The binder covers a largely helical face of the repressor of RNA polymerase III transcription from Nosematidae, where a patch of aliphatic and aromatic side chains is bordered by charged and polar ones. It is a 78-residue minibinder that lays its first and third helices against this surface.

Target sequence: MKYLEINQILRTNEILKTIQEQYPIILDLEVYSCKNSKNYKVYRNVQKPLRYLLETLQQAFPDYSFTGETWSSFKKVDFQKVANELIYSFLTFYKVKEKVDELVEFLGLIIDKTMYIDECEIYSYTSRKGPFENNNWFFCFLFYSKVNKRVLYLSVRNPEDVL

Starting binder sequence: MRQFRKAVSLIKRLLDFILENADLDEDEREFLESYRDFFTNKSKDLSGPEAEKTFDDLMELLAYLVILYLKALKQMKK

Modelled complex:
Amino acid sequence: MKYLEINQILRTNEILKTIQEQYPIILDLEVYSCKNSKNYKVYRNVQKPLRYLLETLQQAFPDYSFTGETWSSFKKVDFQKVANELIYSFLTFYKVKEKVDELVEFLGLIIDKTMYIDECEIYSYTSRKGPFENNNWFFCFLFYSKVNKRVLYLSVRNPEDVL
Amino acid sequence: MRQFRKAVSLIKRLLDFILENADLDEDEREFLESYRDFFTNKSKDLSGPEAEKTFDDLMELLAYLVILYLKALKQMKK
């Protein structure tokens, strides 16, 4: 998997950082090309598209291992599930649904322009064994486009207090 | 194009909110009012190659408006 520097995604991440300065959440939005999908020997024999999902997670979390992960750690979802989780996350802080809706609609437009959501298979990664273990709550979505040969990684997490 | 129309609809809503609620200097206000007037009066769909290039520009405007929107939301929480 090769990280893609897409200007509108980079711009969106700058905006998301302003939210993270005010509220105790980590927001990640990244896009990867499937073109270099064999960068990791340990995933070489994993069947597509699971291999692409695991390699994307490995790129996002180089200090963790996803070796041995199976489909049991994933749920196939629709975009409405993604939108709902974003709304709930932002309502924790903004407290006004109408104002949160505009922000979520913006993120939806960015994702749809980048990936064409109707052509994606969307997966929720649900395991707490790795990088998501020490969070009060989290969600992690992977949008796979077979047509565009891309995976979009989106997560929101609320880290537990270290102290 | 459906994405284009959704982006224009969102831009209009953000412009209305920002112009009503944000602490804008005179140049910022004039700039945003001209965009609100443009999108209010020019709501027709575009198609073909011009729509694709215009859509990229539209998304850059939208990102700028979201920044102002978040600033306005922060100010209202005082």
């Amino acid at each position: 998997m090769k990280y893609l520097e897409i200007n509108q995604i980079l711009r969106t991440n700058e905006i998301l950082k302003t939210i993270q300065e005010q509220y105790p959440i980590i927001l990640d939005l990244e896009v990867y090309s499937c073109k270099n999908s064999k960068n990791y020997k340990v995933y070489r024999n994993v069947q597509k598209p699971l291999r692409y999902l695991l390699e994307t997670l490995q790129q996002a979390f180089p200090d963790y291992s996803f070796t041995g992960e199976t489909w049991s750690s994933f749920k196939k979802v629709d975009f409405q599930k993604v939108a709902n989780e974003l709304i709930y996350s932002f309502l924790t802080f903004y407290k006004v649904k109408e104002k949160v809706d505009e922000l979520v609609e913006f993120l939806g437009l960015i994702i749809d322009k980048t990936m064409y959501i109707d052509e994606c298979e969307i997966y929720s990664y649900t395991s707490r064994k790795g990088p998501f273990e020490n969070n009060n709550w989290f969600f992690c979505f992977l949008f796979y486009s077979k047509v565009n040969k891309r995976v979009l990684y989106l997560s929101v997490r609320n880290p537990e207090d270290v102290l | 194009m459906r994405q284009f129309r959704k982006a224009v609809s969102l831009i209009k809503r953000l412009l209305d909110f920002i112009l009503e609620n944000a602490d804008l200097d005179e140049d910022e206000r004039e700039f945003l009012e001209s965009y609100r007037d443009f999108f209010t009066n020019k709501s027709k769909d575009l198609s073909g190659p011009e729509a694709e290039k215009t859509f990229d520009d539209l998304m850059e405007l939208l990102a700028y408006l979201v920044i102002l929107y978040l600033k306005a939301l922060k100010q209202m929480k005082k």

All structures and effects on binding described here come from computational prediction, not from experiment.

In the starting model, the binder's third helix runs along the target's hydrophobic Ile15, Ile19, Leu103, Phe106 and Ile110, while its first helix faces the target's Glu102, Glu105, Leu109 and Asp112. Each trial is compared with the parent sequence, meaning the best design so far.

Trial 1 changes the binder's Phe55 to Lys, Ile67 to Asp and Lys77 to Val, and the modelled interface deteriorates sharply. In the parent, Phe55 rests against the target's Lys113, Ile67 meets Ile15, and Lys77 hydrogen-bonds to Tyr23 and the backbone of Phe93. The variant cannot be placed reliably on the target, so its contacts are unknown. Lysine may be repelled by Lys113, and valine has no side-chain group for hydrogen bonding, but no single substitution can be blamed.

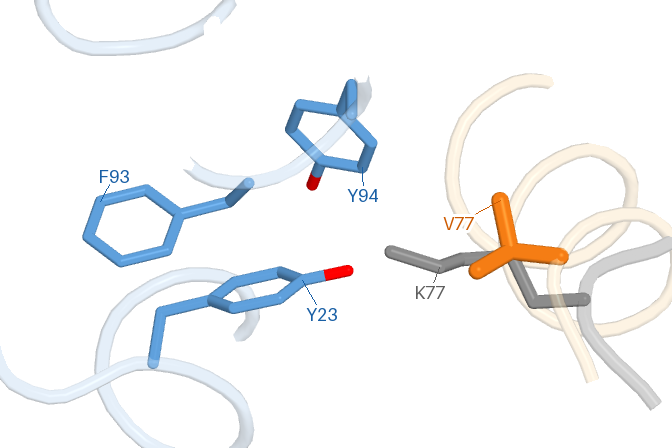
Lys77 to Val near the target's Tyr23, Phe93 and Tyr94, with the variant laid onto the parent's pose and the old side chain in gray, the new one in orange and target residues in blue. Only one of the repeated predictions is pictured each time, with dashes for its possible hydrogen bonds; the text counts only contacts that most of the models share.

Trial 2 changes Lys6 to Asn, Asp56 to Tyr and Glu60 to His, which is predicted to weaken binding greatly. On the first helix, Asn6 hardly reaches the target's Leu109, against which the longer lysine lies. On the third, Tyr56 and His60 give up the salt bridges to the target's Lys113 and Arg11, respectively, and make little contact in return. Removing so much charge pairing at once is a plausible cause.

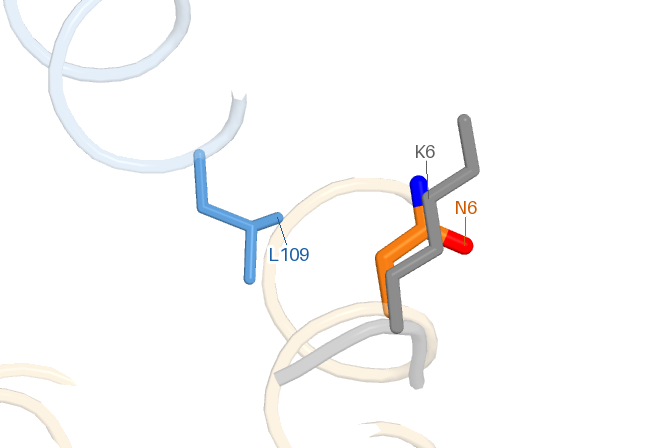
Lys6 to Asn beside the target's Leu109.

In trial 3, Phe17 to Gln and Val66 to Leu make predicted binding much weaker. The binder's Phe17 lies against the target's Lys99, whose long hydrocarbon stem suits an aromatic ring, whereas glutamine only grazes it. Leu66 keeps the valine's contact with the target's Phe106 and also reaches Ile15 and Leu103. Either the lost ring outweighs this gain or leucine crowds the center of the interface.

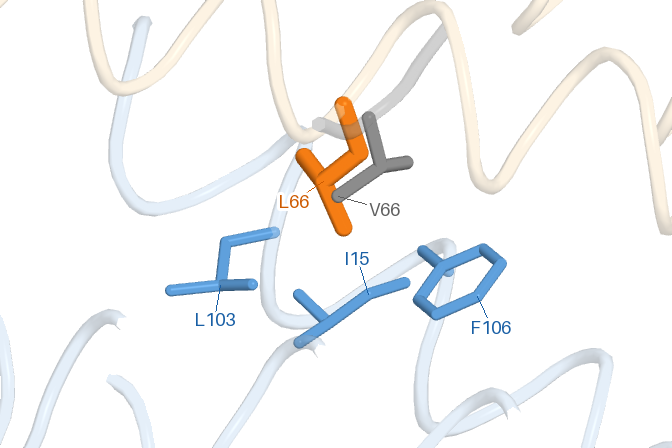
Val66 to Leu among the target's Ile15, Leu103 and Phe106.

Trial 4 combines Gln3 to Arg, Leu62 to Ala and Tyr69 to Phe, and the modelled interface deteriorates. The binder's Gln3 hydrogen-bonds to both the side chain and the backbone of the target's Asp112. Arg3 merely lies against Asp112 and Tyr116, forming no salt bridge despite its charge. Ala62 still touches the target's Phe106, though with less surface to offer, and Phe69 lacks the hydroxyl that bonds to the backbone of Lys99. Their separate costs are unresolved.

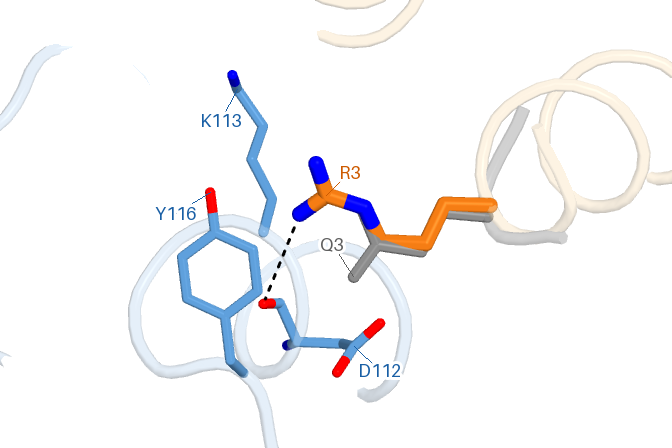
Gln3 to Arg near the target's Asp112, Lys113 and Tyr116.

Trial 5 changes Leu70 to Ile, Lys74 to Asn and Lys77 to Asn, and predicted binding is stronger. All three lie toward the end of the third helix. Ile70 retains contact with the target's Ile19 and Leu103 but leaves Tyr94. Where Lys74 only leans on the target's Gln22, Asn74 hydrogen-bonds to Gln22 and Tyr94. Asn77 preserves the bonds to Tyr23 and the Phe93 backbone and also settles against Tyr94. Short amides, which both donate and accept hydrogen bonds, appear to suit this uncharged polar edge, although the gain belongs to the group. This variant becomes the parent sequence.

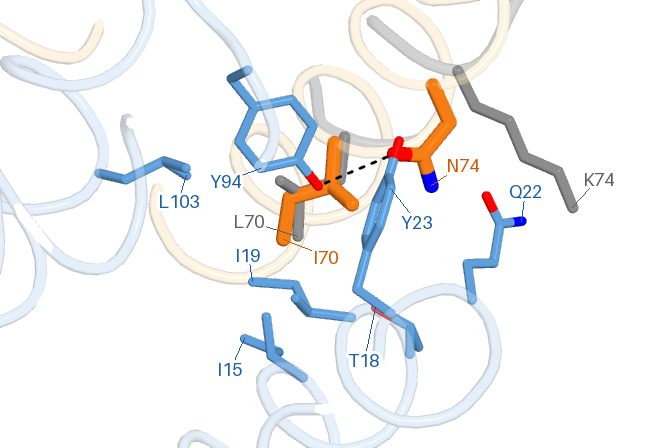
Leu70 to Ile and Lys74 to Asn, with the target's Ile19, Gln22, Tyr94 and Leu103.

With Gln3 to Asn and Leu10 to Tyr in trial 6, the modelled interface deteriorates markedly. Asparagine is one methylene shorter than glutamine and loses the hydrogen bonds to the target's Asp112. Tyr10 keeps the leucine's contacts with the target's Glu102, Glu105 and Phe106, adding Leu109 and a bond to the Glu102 backbone. However, the binder's Leu14 loses contact with Glu102, so the bulky ring may disturb the seating of the first helix.

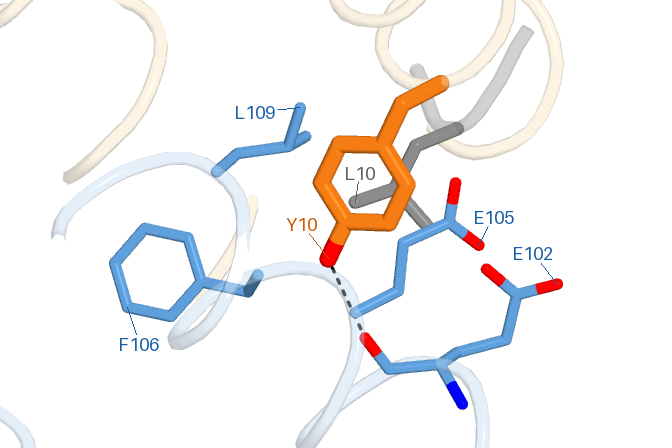
Leu10 to Tyr against the target's Glu102, Glu105, Phe106 and Leu109.

Trial 7 introduces Leu10 to Arg and Asn74 to Phe, and predicted binding is far weaker. No dependable binding position emerges, so any explanation rests on the parent. Arginine would bring a charge close to the target's Phe106, even with glutamates nearby, and phenylalanine cannot reproduce the hydrogen bonds of Asn74 to the target's Gln22 and Tyr94.

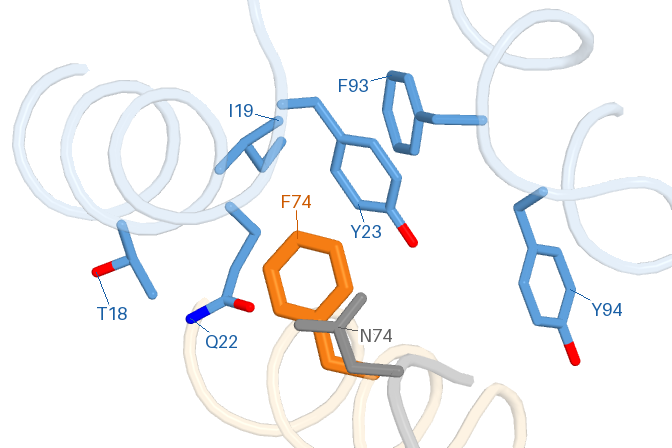
Asn74 to Phe near the target's Gln22, Tyr23 and Tyr94.

Trial 8, Leu10 to Met with Glu60 to Ile, leaves predicted binding about the same. Met10 loses the target's Glu102 but stays against Glu105 and Phe106, as might be expected of a flexible hydrophobic residue near leucine in size. Ile60 replaces the salt bridge to the target's Arg11 with simple packing, suggesting that this charge pair is dispensable. The parent is retained.

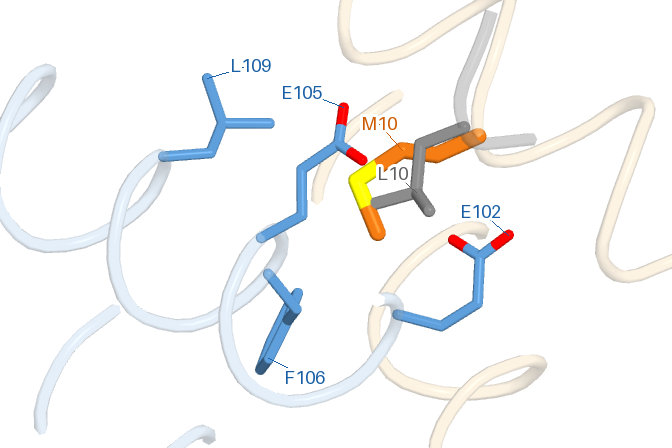
Leu10 to Met beside the target's Glu102, Glu105, Phe106 and Leu109.

In trial 9, Ala7 to Tyr with Leu10 to Met is predicted to weaken binding severely. Alanine scarcely touches the target's Leu109, whereas Tyr7 presses against it and bonds to its backbone. Met10 contacts Glu105, Phe106 and Leu109. Meanwhile the binder's Gln3 loses its packing and backbone bond with Asp112, and Leu14 leaves Glu102. Since Met10 is tolerated in trial 8, the tyrosine is the likelier cause, perhaps wedging the first helix out of position.

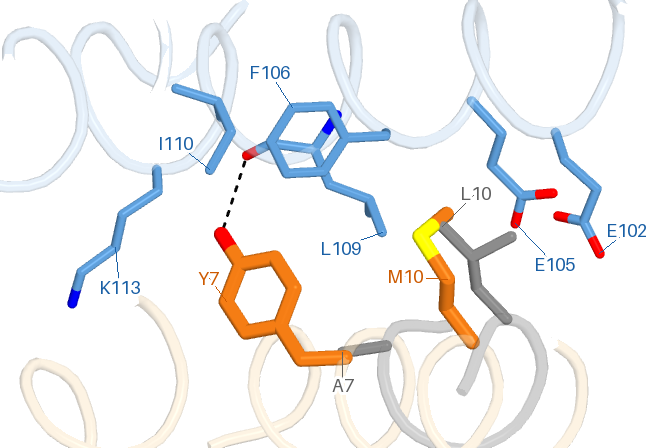
Ala7 to Tyr and Leu10 to Met near the target's Glu105, Phe106 and Leu109.

Trial 10 changes Lys6 to Arg and Lys44 to Pro, and the modelled interface improves. Arg6 still lies on the target's Leu109, and its broad guanidinium group now forms salt bridges with Glu105 and Asp112. The binder's Arg13 gives up its own bridge to Glu105, and Met59 leaves Leu109. Position 44 is in a loop with no persistent target contact before or after. Arginine offers the more direct explanation, but proline could help by stiffening the loop. Both substitutions enter the parent sequence.

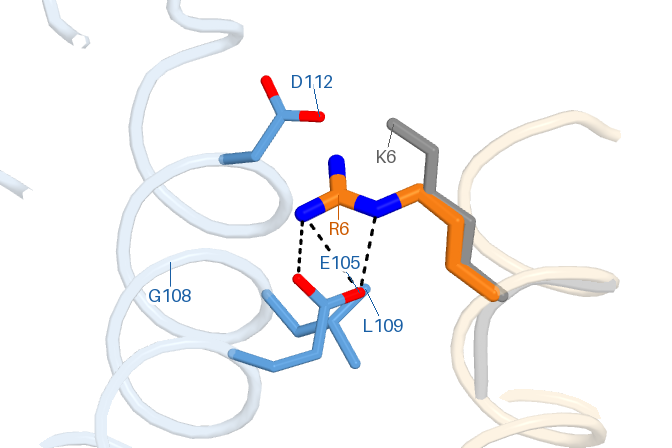
Lys6 to Arg with the target's Glu105, Leu109 and Asp112.

Predicted binding is weaker in trial 11, which changes Gln3 to Ala and Arg13 to His. Alanine cannot hydrogen-bond to the target's Asp112 through its side chain, and the shorter, mostly neutral histidine loses the salt bridge to Glu102. The binder's Arg6 also parts from Asp112. The first helix thus appears to lose much of its hold on the acidic border.

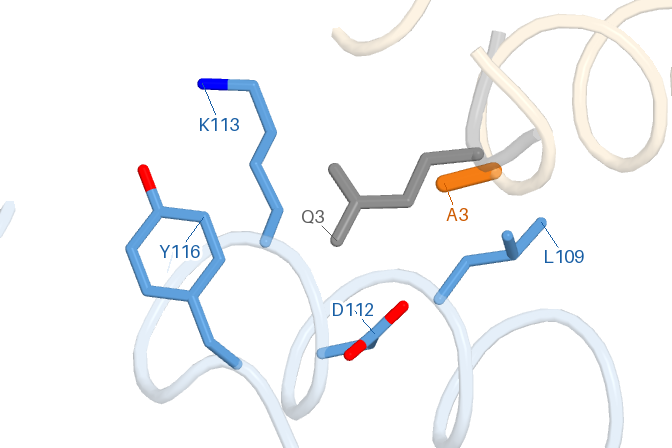
Gln3 to Ala near the target's Leu109 and Asp112.

Trial 12 changes Glu60 to Asp and Ile67 to Asp, with little effect on predicted binding, and the parent stands. Asp60 trades the bridge to the target's Arg11 for a hydrogen bond to Gln8. Asp67 still touches the target's Ile15, suggesting a position exposed enough to accept a charge. This substitution alone is therefore unlikely to explain trial 1.

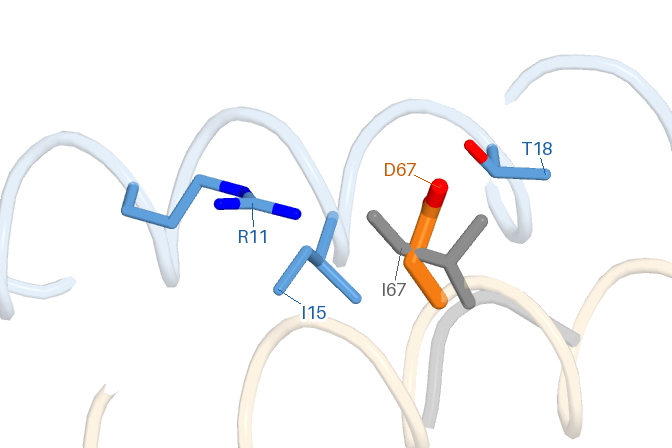
Ile67 to Asp near the target's Arg11, Ile15 and Thr18.

After Ala63 to Ile and Tyr69 to Phe in trial 13, the modelled interface is essentially unchanged in quality. Ile63 reaches the target's Gln8, Arg11, Phe106 and Ile110, where alanine makes only glancing contact. Phe69 stays against Lys99 and Glu102 but loses Leu103 and the Lys99 backbone bond. Both substitutions may be neutral, or a gain may offset a loss, and neither is kept.

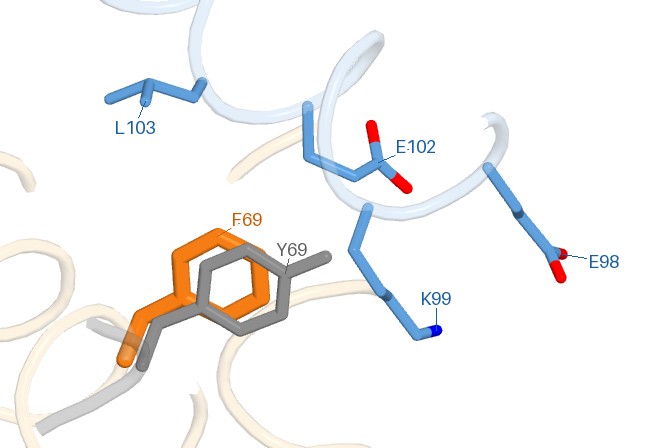
Tyr69 to Phe beside the target's Lys99, Glu102 and Leu103.

Trial 14 combines Ser43 to Ala, Leu46 to Phe and Ala63 to Ile, and predicted binding again holds level. The loop positions 43 and 46 make no lasting target contact in either form. Ile63 repeats its packing, this time with Tyr69 intact, so filling the space appears to bring little benefit. The parent stays.

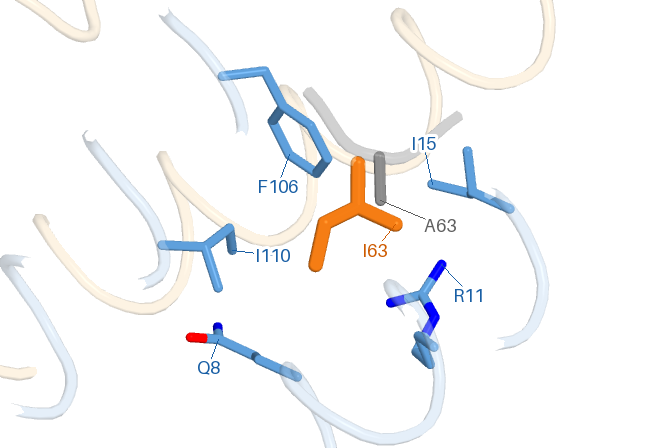
Ala63 to Ile among the target's Gln8, Arg11, Phe106 and Ile110.

Trial 15 changes Phe55 to Tyr, Ala63 to Ile and Ile67 to Asp, and is predicted to bind about as well as the parent, which remains in place. Tyr55 preserves the aromatic contact with the target's Lys113. Ile63 packs against Gln8, Arg11, Ile15 and Phe106, and Asp67 still meets Ile15. The binder's Gln3 and Arg6 lose some bonding to Asp112, which may offset the added packing.

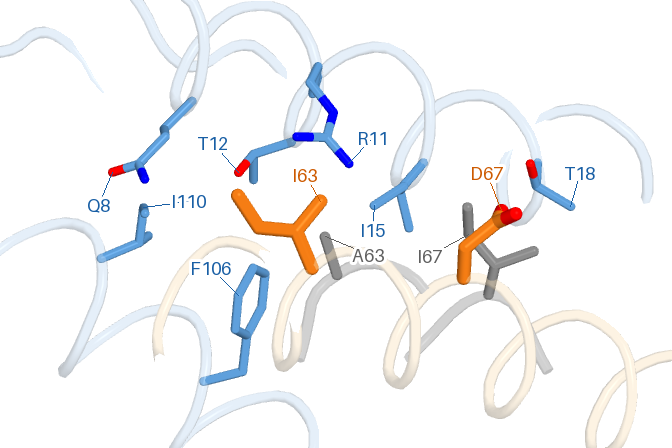
Ala63 to Ile and Ile67 to Asp near the target's Gln8, Arg11, Ile15 and Phe106.

In trial 16, Met59 to Ile, Tyr64 to Phe and Val66 to Thr are predicted to weaken binding. The shorter, branched Ile59 keeps the target's Lys113 but no longer reaches Ile110. Thr66 still meets Phe106, bringing a polar hydroxyl to a hydrophobic site, while position 64 only brushes Arg11 with either ring. Poorer hydrophobic packing at 59 or 66 is the likely cause.

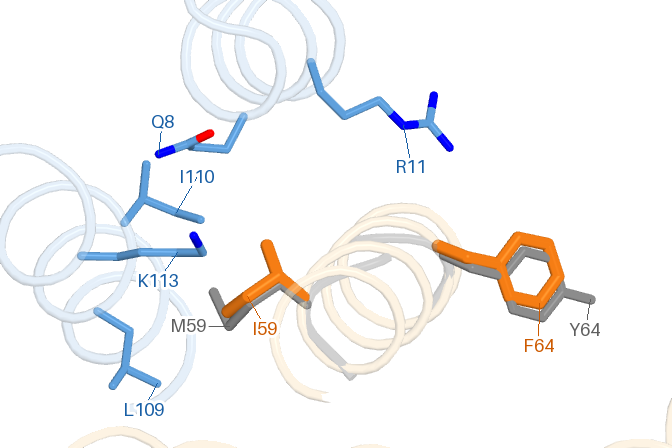
Met59 to Ile and Tyr64 to Phe near the target's Arg11, Ile110 and Lys113.

The best design overall comes from trial 10 and carries Lys6 to Arg, Lys44 to Pro, Leu70 to Ile, Lys74 to Asn and Lys77 to Asn. Its interface is modelled with confidence, and its predicted binding is stronger than that of the starting design.

Final binder sequence: MRQFRRAVSLIKRLLDFILENADLDEDEREFLESYRDFFTNKSPDLSGPEAEKTFDDLMELLAYLVILYIKALNQMNK

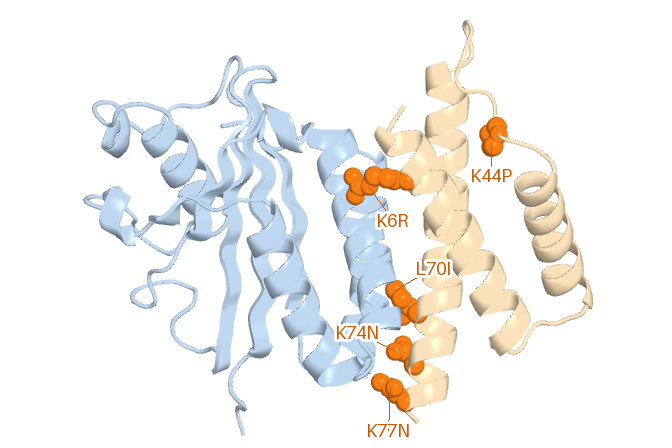
The final complex, with the target in pale blue, the binder in pale orange and side chains that differ from the start as orange spheres.

On this target, the predictions favor a hydrophobic center held between polar ends, with the caution that substitutions are tried only in groups. The center uses leucine or methionine at binder position 10, together with Leu62 and Val66, against the target's Phe106, plus Met59 against Ile110 and Ile70 against Ile19 and Leu103. Aromatic rings at binder positions 17, 55 and 69 lie along the target's Lys99 and Lys113. The acidic border of Glu102, Glu105 and Asp112 is best met by the binder's Gln3, Arg6 and Arg13, and the edge formed by Tyr23, Phe93 and Tyr94 by asparagines at 74 and 77. Binder positions 60, 63 and 67 accept some variation without predicted gain. The models argue against bulky rings at 7, 10 or 74, a charge at 10, replacing Gln3 or Val66, shortening the side chains at 6 and 13, and removing both acids at 56 and 60 together.